Reading a nanobody's interface with a chagasin-domain protein

The target is a bacterial proteinase inhibitor I42 chagasin domain-containing protein, possibly one domain of it, and the starting design is a 113-residue nanobody. All structures and outcomes here express a prediction model's view of the interface, and none is a laboratory measurement.

Target sequence: MSVGVPGGYSGWSFDLTSEATGVFREALQGVVGVEYEPFAFATQVVEGVNYSFLAKARPVVPDPQLNVAQVHVFAPLPGQGSPKLEGIEVIQP

Starting design: QVQLVESGGGLVQPGRSLRLSCAASGYVSVSIGAAWYRQAPGKQRELVASILIFGITKYADSVKGRFTISRDNGKNTVYLQMNSLKPEDTAVYYCNVGYSDYWGQGTQVTVSS

Backbone model:
Amino acid sequence: MSVGVPGGYSGWSFDLTSEATGVFREALQGVVGVEYEPFAFATQVVEGVNYSFLAKARPVVPDPQLNVAQVHVFAPLPGQGSPKLEGIEVIQP
Amino acid sequence: QVQLVESGGGLVQPGRSLRLSCAASGYVSVSIGAAWYRQAPGKQRELVASILIFGITKYADSVKGRFTISRDNGKNTVYLQMNSLKPEDTAVYYCNVGYSDYWGQGTQVTVSS
């Protein structure tokens, strides 16, 4: 298992673990207007963990146009704060 | 609702070992992440060890090579194996599980001749 080498992001995982899902939900707590459903993620170990998620994005409107977004989250070490949403970038085809 | 129960502390001589346990209950899970902290009287609580995604571990420099953090997801429990204990390891040890703001009562470790 080639996990935990500092400096680089992992490859993409399409198996959303309960840990990754929990981080995503915590970071997007309070975000309104668009529903995000993650389907892949990658990680980079720093002083904590940087997450990059790919998510289906569905605006909360009638007849929404669906998008794919890349969602960046920083998760501090346990006991040092909550996961923070760092940015959301809509992916262009 | 969330409970964190630390155990396994005690009075030991320098050079001996102790194994701490932290049983978590409620909505928190050790699989999300967990850490051990310690606090000596009059000092700030400091990070001792953490276990992250993929089982990646991090340690304070003062405990590297002597302490090992591990977890058992089935028992929702995180452990700290403390070998080669030194008087400067004397502290109350606390765990934190997931990204909760709950802390247990801690378990006292005293290393003294």

Numbering runs sequentially along each chain rather than by an antibody scheme, and every replacement is in the binder.

The nanobody begins with Ile32 of its CDR1 loop against the target's helical Glu19. In CDR2, Ile53 meets the target's Glu19, Phe41, Val49 and Tyr51, Ile56 rests on Val45, and Lys58 hydrogen-bonds to the backbone of Val46. The target's loop from Pro76 to Pro83 is held by the binder's Leu52, by Asn96 and Tyr99 of CDR3, and by framework residues Tyr37 and Trp103. This design is the current lead as the steps begin.

What does A34E do in CDR1, where Ala34 just grazes the target's Pro78? The variant is far inferior by the score, and the model cannot place it on the target with confidence. A longer, charged side chain probably finds neither room nor a partner beside the nonpolar proline ring.

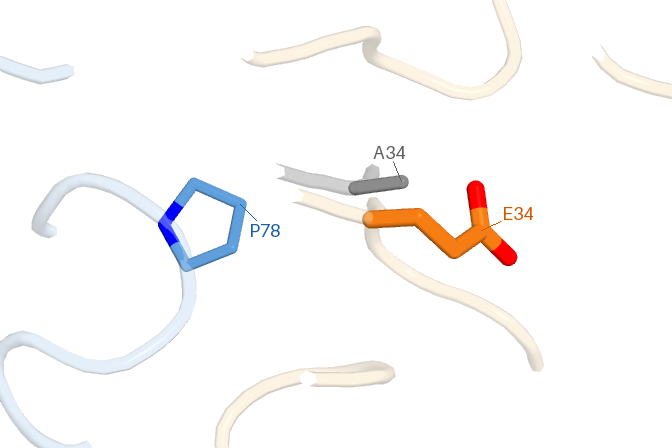
A34E near the target's Pro78, with the old side chain gray, the new one orange and target residues blue. Dashes in these pictures mark polar contacts in a single prediction; the description keeps to bonds found in a majority of the models.

How does I32H fare, given that Ile32 leans on the target's Glu19? The score is essentially level, so the lead stands. His32 keeps that contact and hydrogen-bonds to the backbone of the target's Ser18, while the binder's Tyr99 reaches the target's Val23. An added hydrogen bond evidently need not bring an advantage.

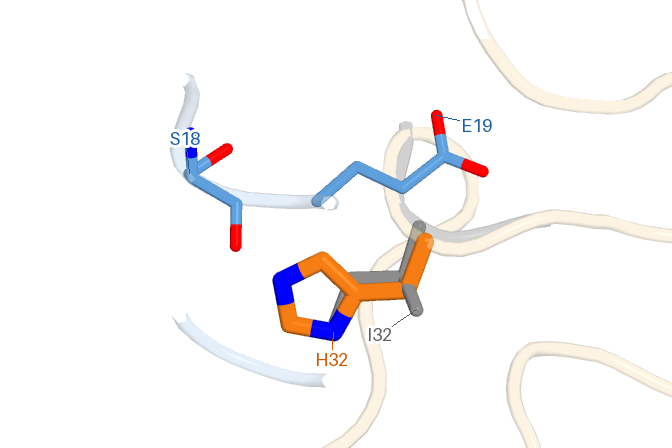
I32H beside the target's Ser18 and Glu19.

What comes of I32V+Y99W? Ile32 touches the target's Glu19, and Tyr99 lies against Ala75 and Pro83 while hydrogen-bonding to the backbone of Pro76. The pair performs about equally in silico and is not kept. Val32 still meets Glu19, and Trp99 gives up the hydrogen bond to cover the target's Gly22, Val23, Ser82 and Pro83. The binder's Ser31 and Ala35 pick up the target's Glu19 and Pro78, respectively. One broad aromatic ring seems able to stand in for another.

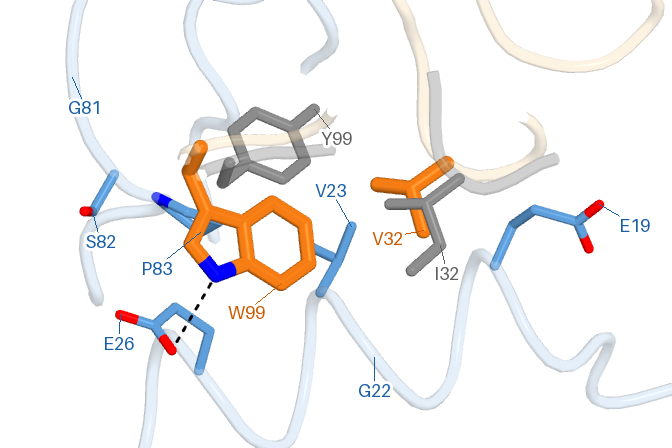
I32V+Y99W among the target's Glu19, Gly22, Val23, Ser82 and Pro83.

Ile56 in CDR2 rests on the target's Val45, so what follows from I56V? The score hardly moves, and the lead is unchanged. Val56 makes the same contact, and the binder's Ser31 again reaches the target's Glu19. Isoleucine's extra carbon appears dispensable here.

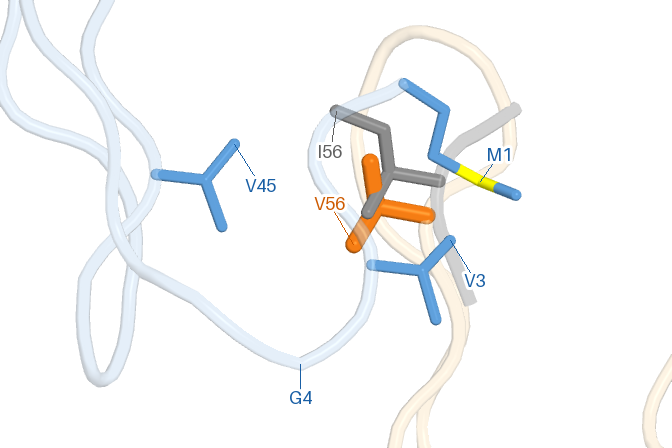
I56V with the target's Val45, Met1, Val3 and Gly4.

What happens with S31Y+I32H+G33A+G55D? In CDR1, Ser31 brushes the target's Ser18 and Glu19, Ile32 sits against Glu19, and Gly33 skims Pro78; Gly55 in CDR2 has no lasting contact. This combination outperforms the starting design in silico and becomes the current lead. Ala33 hydrogen-bonds through its backbone to the target's Glu19 and presses on Pro78, whereas Tyr31 and His32 touch only lightly and Asp55 stays clear. The binder's Ala35 also gains Pro78, and its Leu52 trades Pro78 for the target's Val49. Alanine may steady the loop while filling a small gap, but the four replacements share the credit.

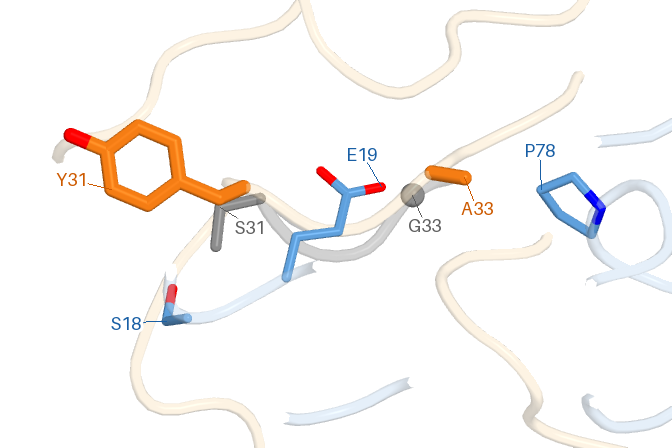
S31Y and G33A near the target's Ser18, Glu19 and Pro78.

In this lead, Phe54 of CDR2 lies against the target's Val3 and Phe41. What is the effect of F54L? It underperforms heavily in silico, with no dependable placement on the target. Leucine is also hydrophobic, so the likely loss is the reach and flat face of the ring next to Phe41.

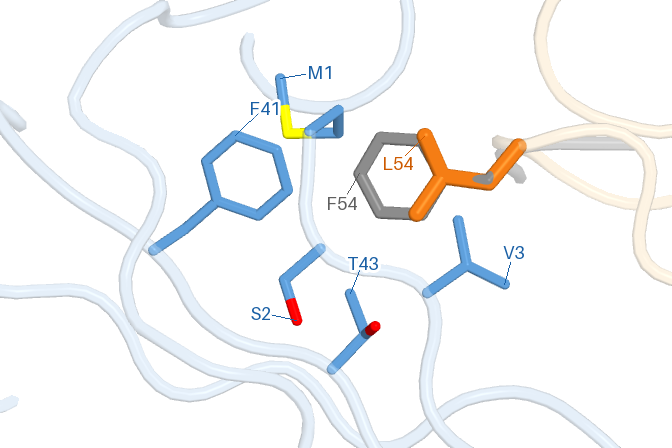
F54L overlaid on the earlier complex, near the target's Val3 and Phe41.

What about I53L, at the CDR2 residue that touches the target's Glu19, Phe41, Val49 and Tyr51? By the score it is much inferior, and no reliable complex emerges. Leucine has the same atoms as isoleucine but branches one carbon farther from the backbone, which suggests that this pocket selects for shape as well as hydrophobicity.

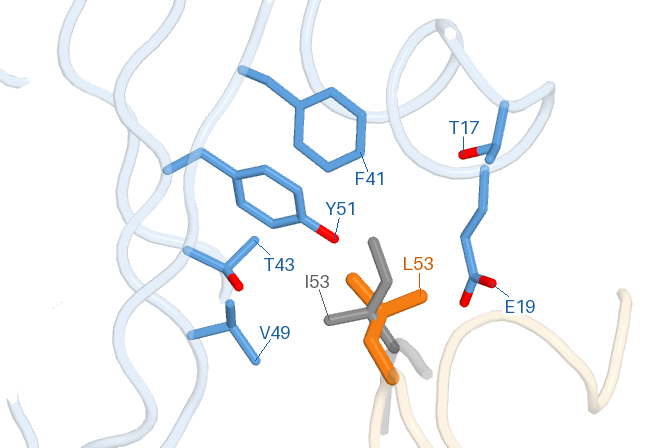
I53L among the target's Glu19, Phe41, Val49 and Tyr51.

How does A33S+F54K+N96L+Y99N compare? Ala33 links the target's Glu19 and Pro78, Phe54 meets Val3 and Phe41, Asn96 contacts Pro78 and hydrogen-bonds to the backbone of Gly79, and Tyr99 covers Ala75, Ser82 and Pro83. The variant underperforms by a wide margin in silico, and its position is uncertain. Exchanging two aromatic rings for polar groups plausibly strips away nonpolar contact, though no single replacement can be blamed.

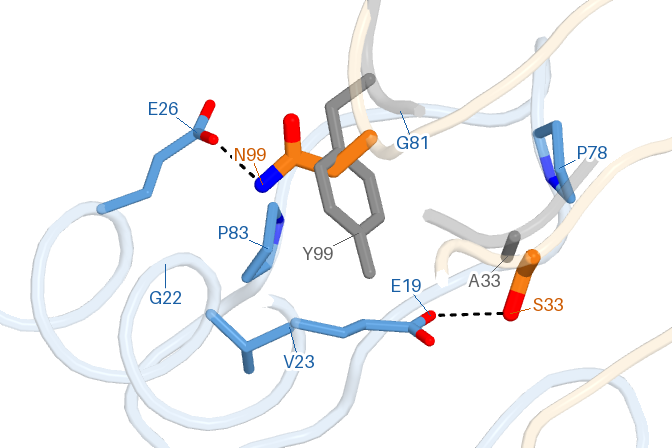
A33S and Y99N near the target's Glu19, Val23, Pro78 and Pro83.

Where does Y31W+F54L land, with Tyr31 only brushing the target's Ser18 and Glu19, and Phe54 against Val3 and Phe41? It is plainly inferior by the score. Neither new side chain holds a steady contact, although the binder's His32 settles against the target's Glu19. Leu54's failure to engage fits the idea that the ring is needed. The contacts do not explain why the drop is milder than with F54L alone.

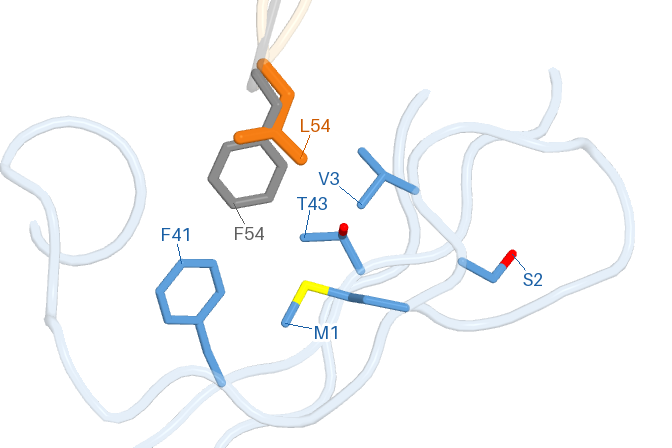
F54L near the target's Val3, Phe41 and Thr43.

What results from H32R+A33H+G98L+Y99W? His32 grazes the target's Glu19, Ala33 bridges Glu19 and Pro78, Gly98 of CDR3 skims Pro78 and Gly79, and Tyr99 covers Ala75, Ser82 and Pro83. In silico the set underperforms severely and cannot be confidently positioned. Tryptophan at 99 is tolerated in an earlier step, so crowding of the target's Pro78 by His33 or Leu98 is a likelier cause, though unproven.

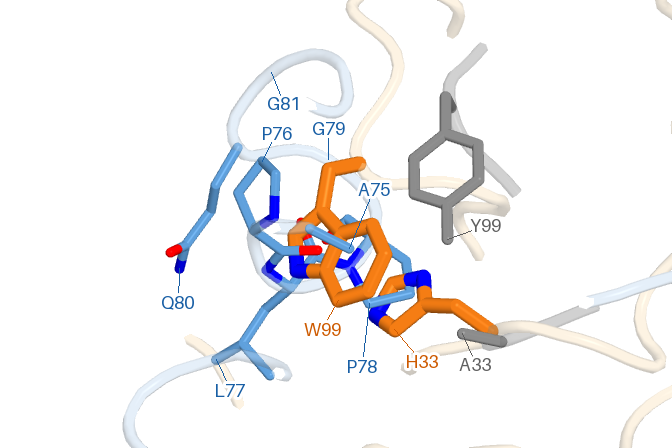
A33H and Y99W overlaid on the earlier complex, along the target's Ala75 to Gly81.

What does Y99K do by itself, where Tyr99 spans the target's Ala75, Ser82 and Pro83? The result is far inferior by the score, without a trustworthy placement. A thin, flexible, charged chain probably cannot cover this largely nonpolar patch as tyrosine or tryptophan does.

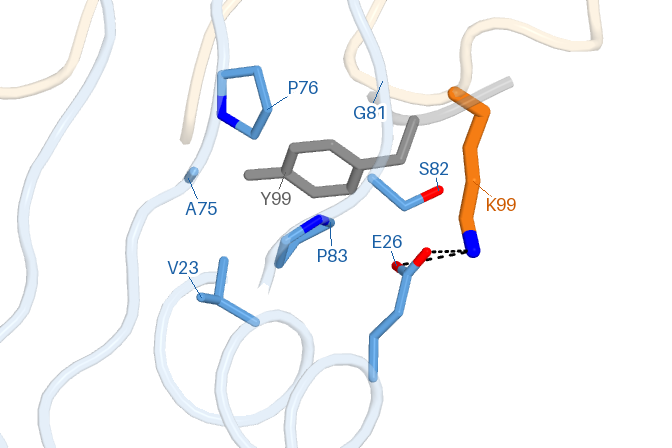
Y99K near the target's Val23, Glu26, Ala75, Ser82 and Pro83.

How does the design respond to S29N+A35G+G98S+Y99S? Ser29 in CDR1 makes no steady contact, Ala35 sits against the target's Pro78, Gly98 grazes Pro78 and Gly79, and Tyr99 covers Ala75, Ser82 and Pro83. It greatly underperforms in silico, and the model settles on no convincing arrangement. Losing both a methyl group and an aromatic ring may leave the target's loop poorly supported, but the effects cannot be separated.

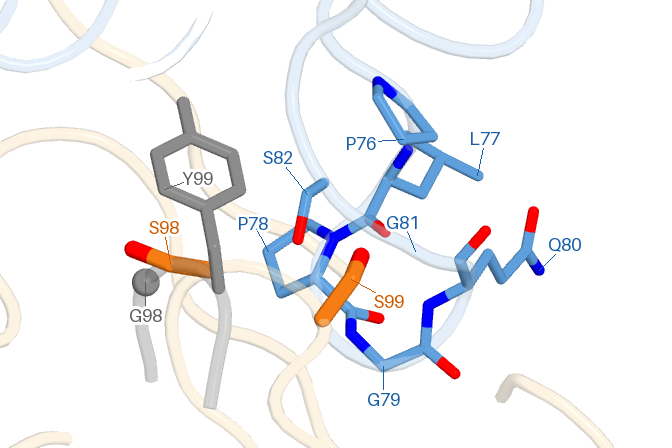
G98S and Y99S overlaid on the earlier complex, along the target's Pro76 to Ser82.

Val30 in CDR1 has no lasting contact with the target, so what does V30T do? It is superior by the score and becomes the current lead. Thr30 lightly touches the target's Ser18. Threonine keeps valine's branched shape while swapping a methyl for a hydroxyl, which may suit this polar edge, although so faint a contact is only a partial explanation.

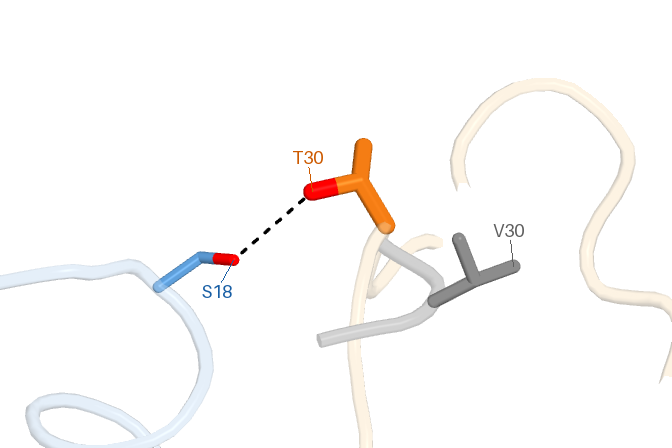
V30T near the target's Ser18, with the earlier binder overlaid on the variant's complex.

What comes of V28T+V97I, at CDR1 and CDR3 positions that make no steady target contact? The pair outperforms the lead in silico and takes its place. Neither Thr28 nor Ile97 engages the target, so contacts do not account for the gain. An effect on the binder's own loops is possible, from either replacement or both.

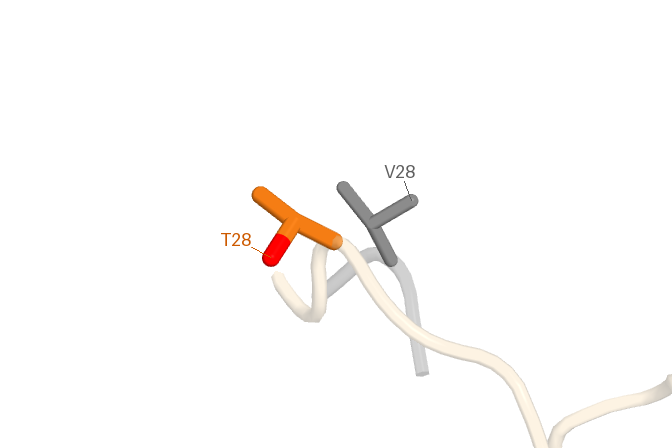
V28T, with no target residue close enough to be drawn.

What happens with A33Y, where Ala33 hydrogen-bonds through its backbone to the target's Glu19 and presses on Pro78? The variant is markedly inferior by the score, and its placement is unreliable. A space that accepts glycine or alanine is probably too tight for a tyrosine ring.

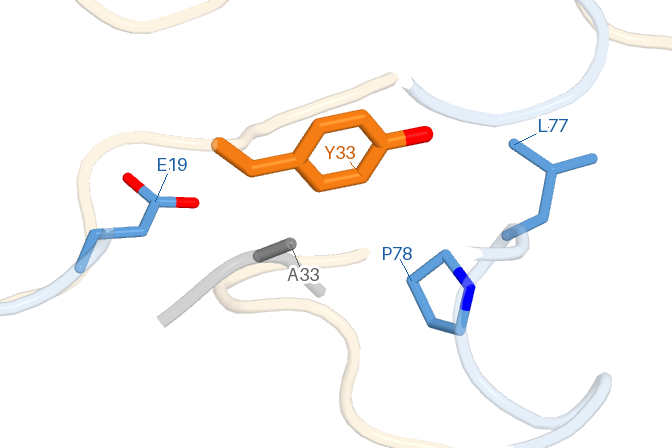
A33Y among the target's Glu19, Leu77 and Pro78.

How does A35K+F54L perform, with Ala35 on the target's Pro78 and Phe54 on Phe41? It underperforms sharply in silico, yielding no confident complex. F54L alone has a similar effect in an earlier lead, so this step says little about Lys35, even if a long charged chain seems ill suited to the proline.

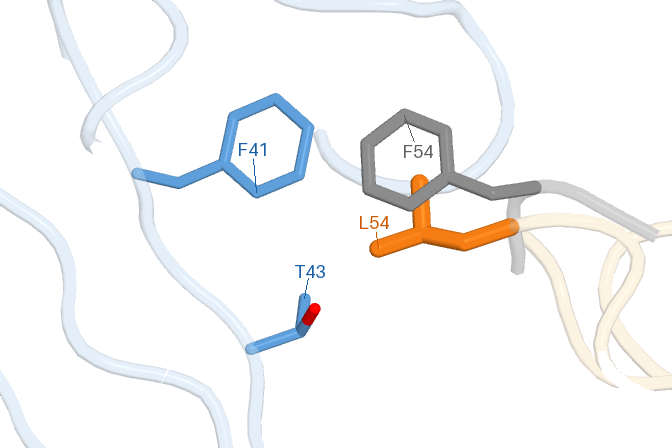
F54L overlaid on the earlier complex, beside the target's Phe41 and Thr43.

What is the effect of I56Y+N96V, when Ile56 meets the target's Val45 and Asn96 lies against Pro78 and Gly79? The score is about even, and the current lead stays. Tyr56 and Val96 keep those same partners. Position 56 seems to accept hydrophobic side chains of quite different sizes, and position 96 appears not to need asparagine's amide.

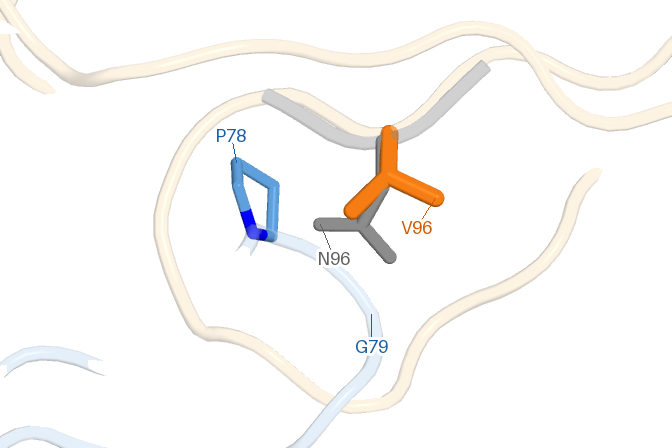
N96V beside the target's Pro78 and Gly79.

Where does Y31R+S50T+G98F+Y99K stand? Tyr31 brushes the target's Glu19, Ser50 in CDR2 grazes Leu77, and Gly98 skims Pro78 and Gly79, while Tyr99 now spreads over Val23, Ala75, Pro76, Ser82 and Pro83. By the score the variant is far inferior, and the model cannot seat it reliably. Y99K may be enough to explain this, given its result alone, so the other three remain unjudged.

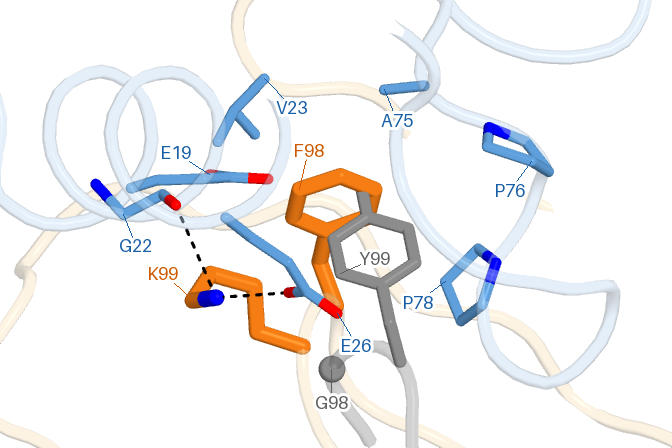
G98F and Y99K near the target's Val23, Glu26, Ala75, Pro76 and Pro78.

What does Y31D+S50R+G98R+Y99R do at those same positions, with their light touches on the target's Glu19, Leu77, Pro78 and Gly79 and the broad contact of Tyr99? This set underperforms badly in silico, with no dependable position on the target. Three arginines would bring bulk and charge to a mostly nonpolar loop, and Asp31 might repel the target's Glu19, but none is tested alone.

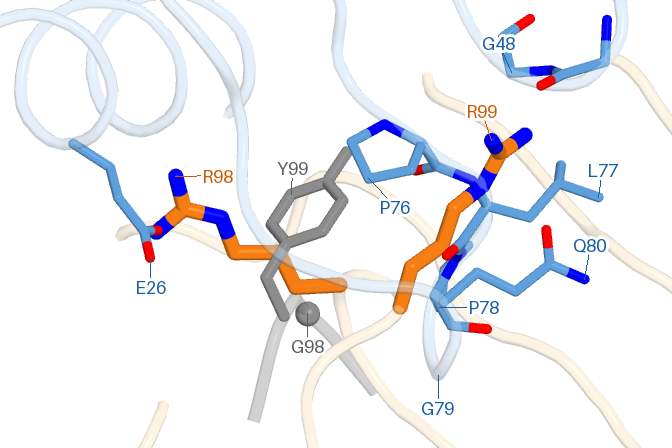
G98R and Y99R overlaid on the earlier complex, near the target's Glu26, Glu47 and Pro76 to Gln80.

The best design overall carries V28T+V30T+S31Y+I32H+G33A+G55D+V97I. It is far superior to the start by the score, and its interface is predicted with moderate confidence.

Final design: QVQLVESGGGLVQPGRSLRLSCAASGYTSTYHAAAWYRQAPGKQRELVASILIFDITKYADSVKGRFTISRDNGKNTVYLQMNSLKPEDTAVYYCNIGYSDYWGQGTQVTVSS

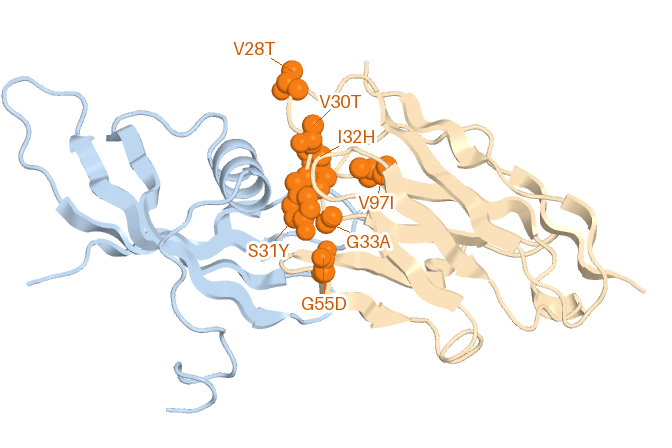
The whole final complex, with the target pale blue, the binder pale orange and side chains that differ from the start as orange spheres.

What does this target want from a binder? The predictions favor a close fit around its Pro78 and Gly79, supplied by the binder's small Ala33 and Ala35 together with Tyr37, Trp103 and an asparagine or valine at 96. They favor an aromatic ring at binder position 99 over the target's Val23, Ala75, Pro76, Ser82 and Pro83. Against the target's strands, they favor isoleucine at 53, near Thr43 and Val49, and phenylalanine at 54, on Phe41, with Leu52 bridging to the target's Leu77.

In the final model, the target's Glu19 takes a backbone hydrogen bond from the binder's Ala33 and a salt bridge from framework Arg71, while the binder's Lys58 bonds to the backbone of the target's Val46. Like Tyr37, Leu52 and Trp103, Lys58 and Arg71 are never varied, so their importance is untested. Binder positions 32 and 56 allow some latitude, and threonine is favored at 30.

The predictions argue against bulk at binder position 33, glutamate at 34, lysine at 99, and even the mild-looking leucine at 53 or 54. Every variant that enlarges Gly98 also fares poorly, but always alongside other replacements, so keeping that glycine is a precaution rather than a demonstrated need.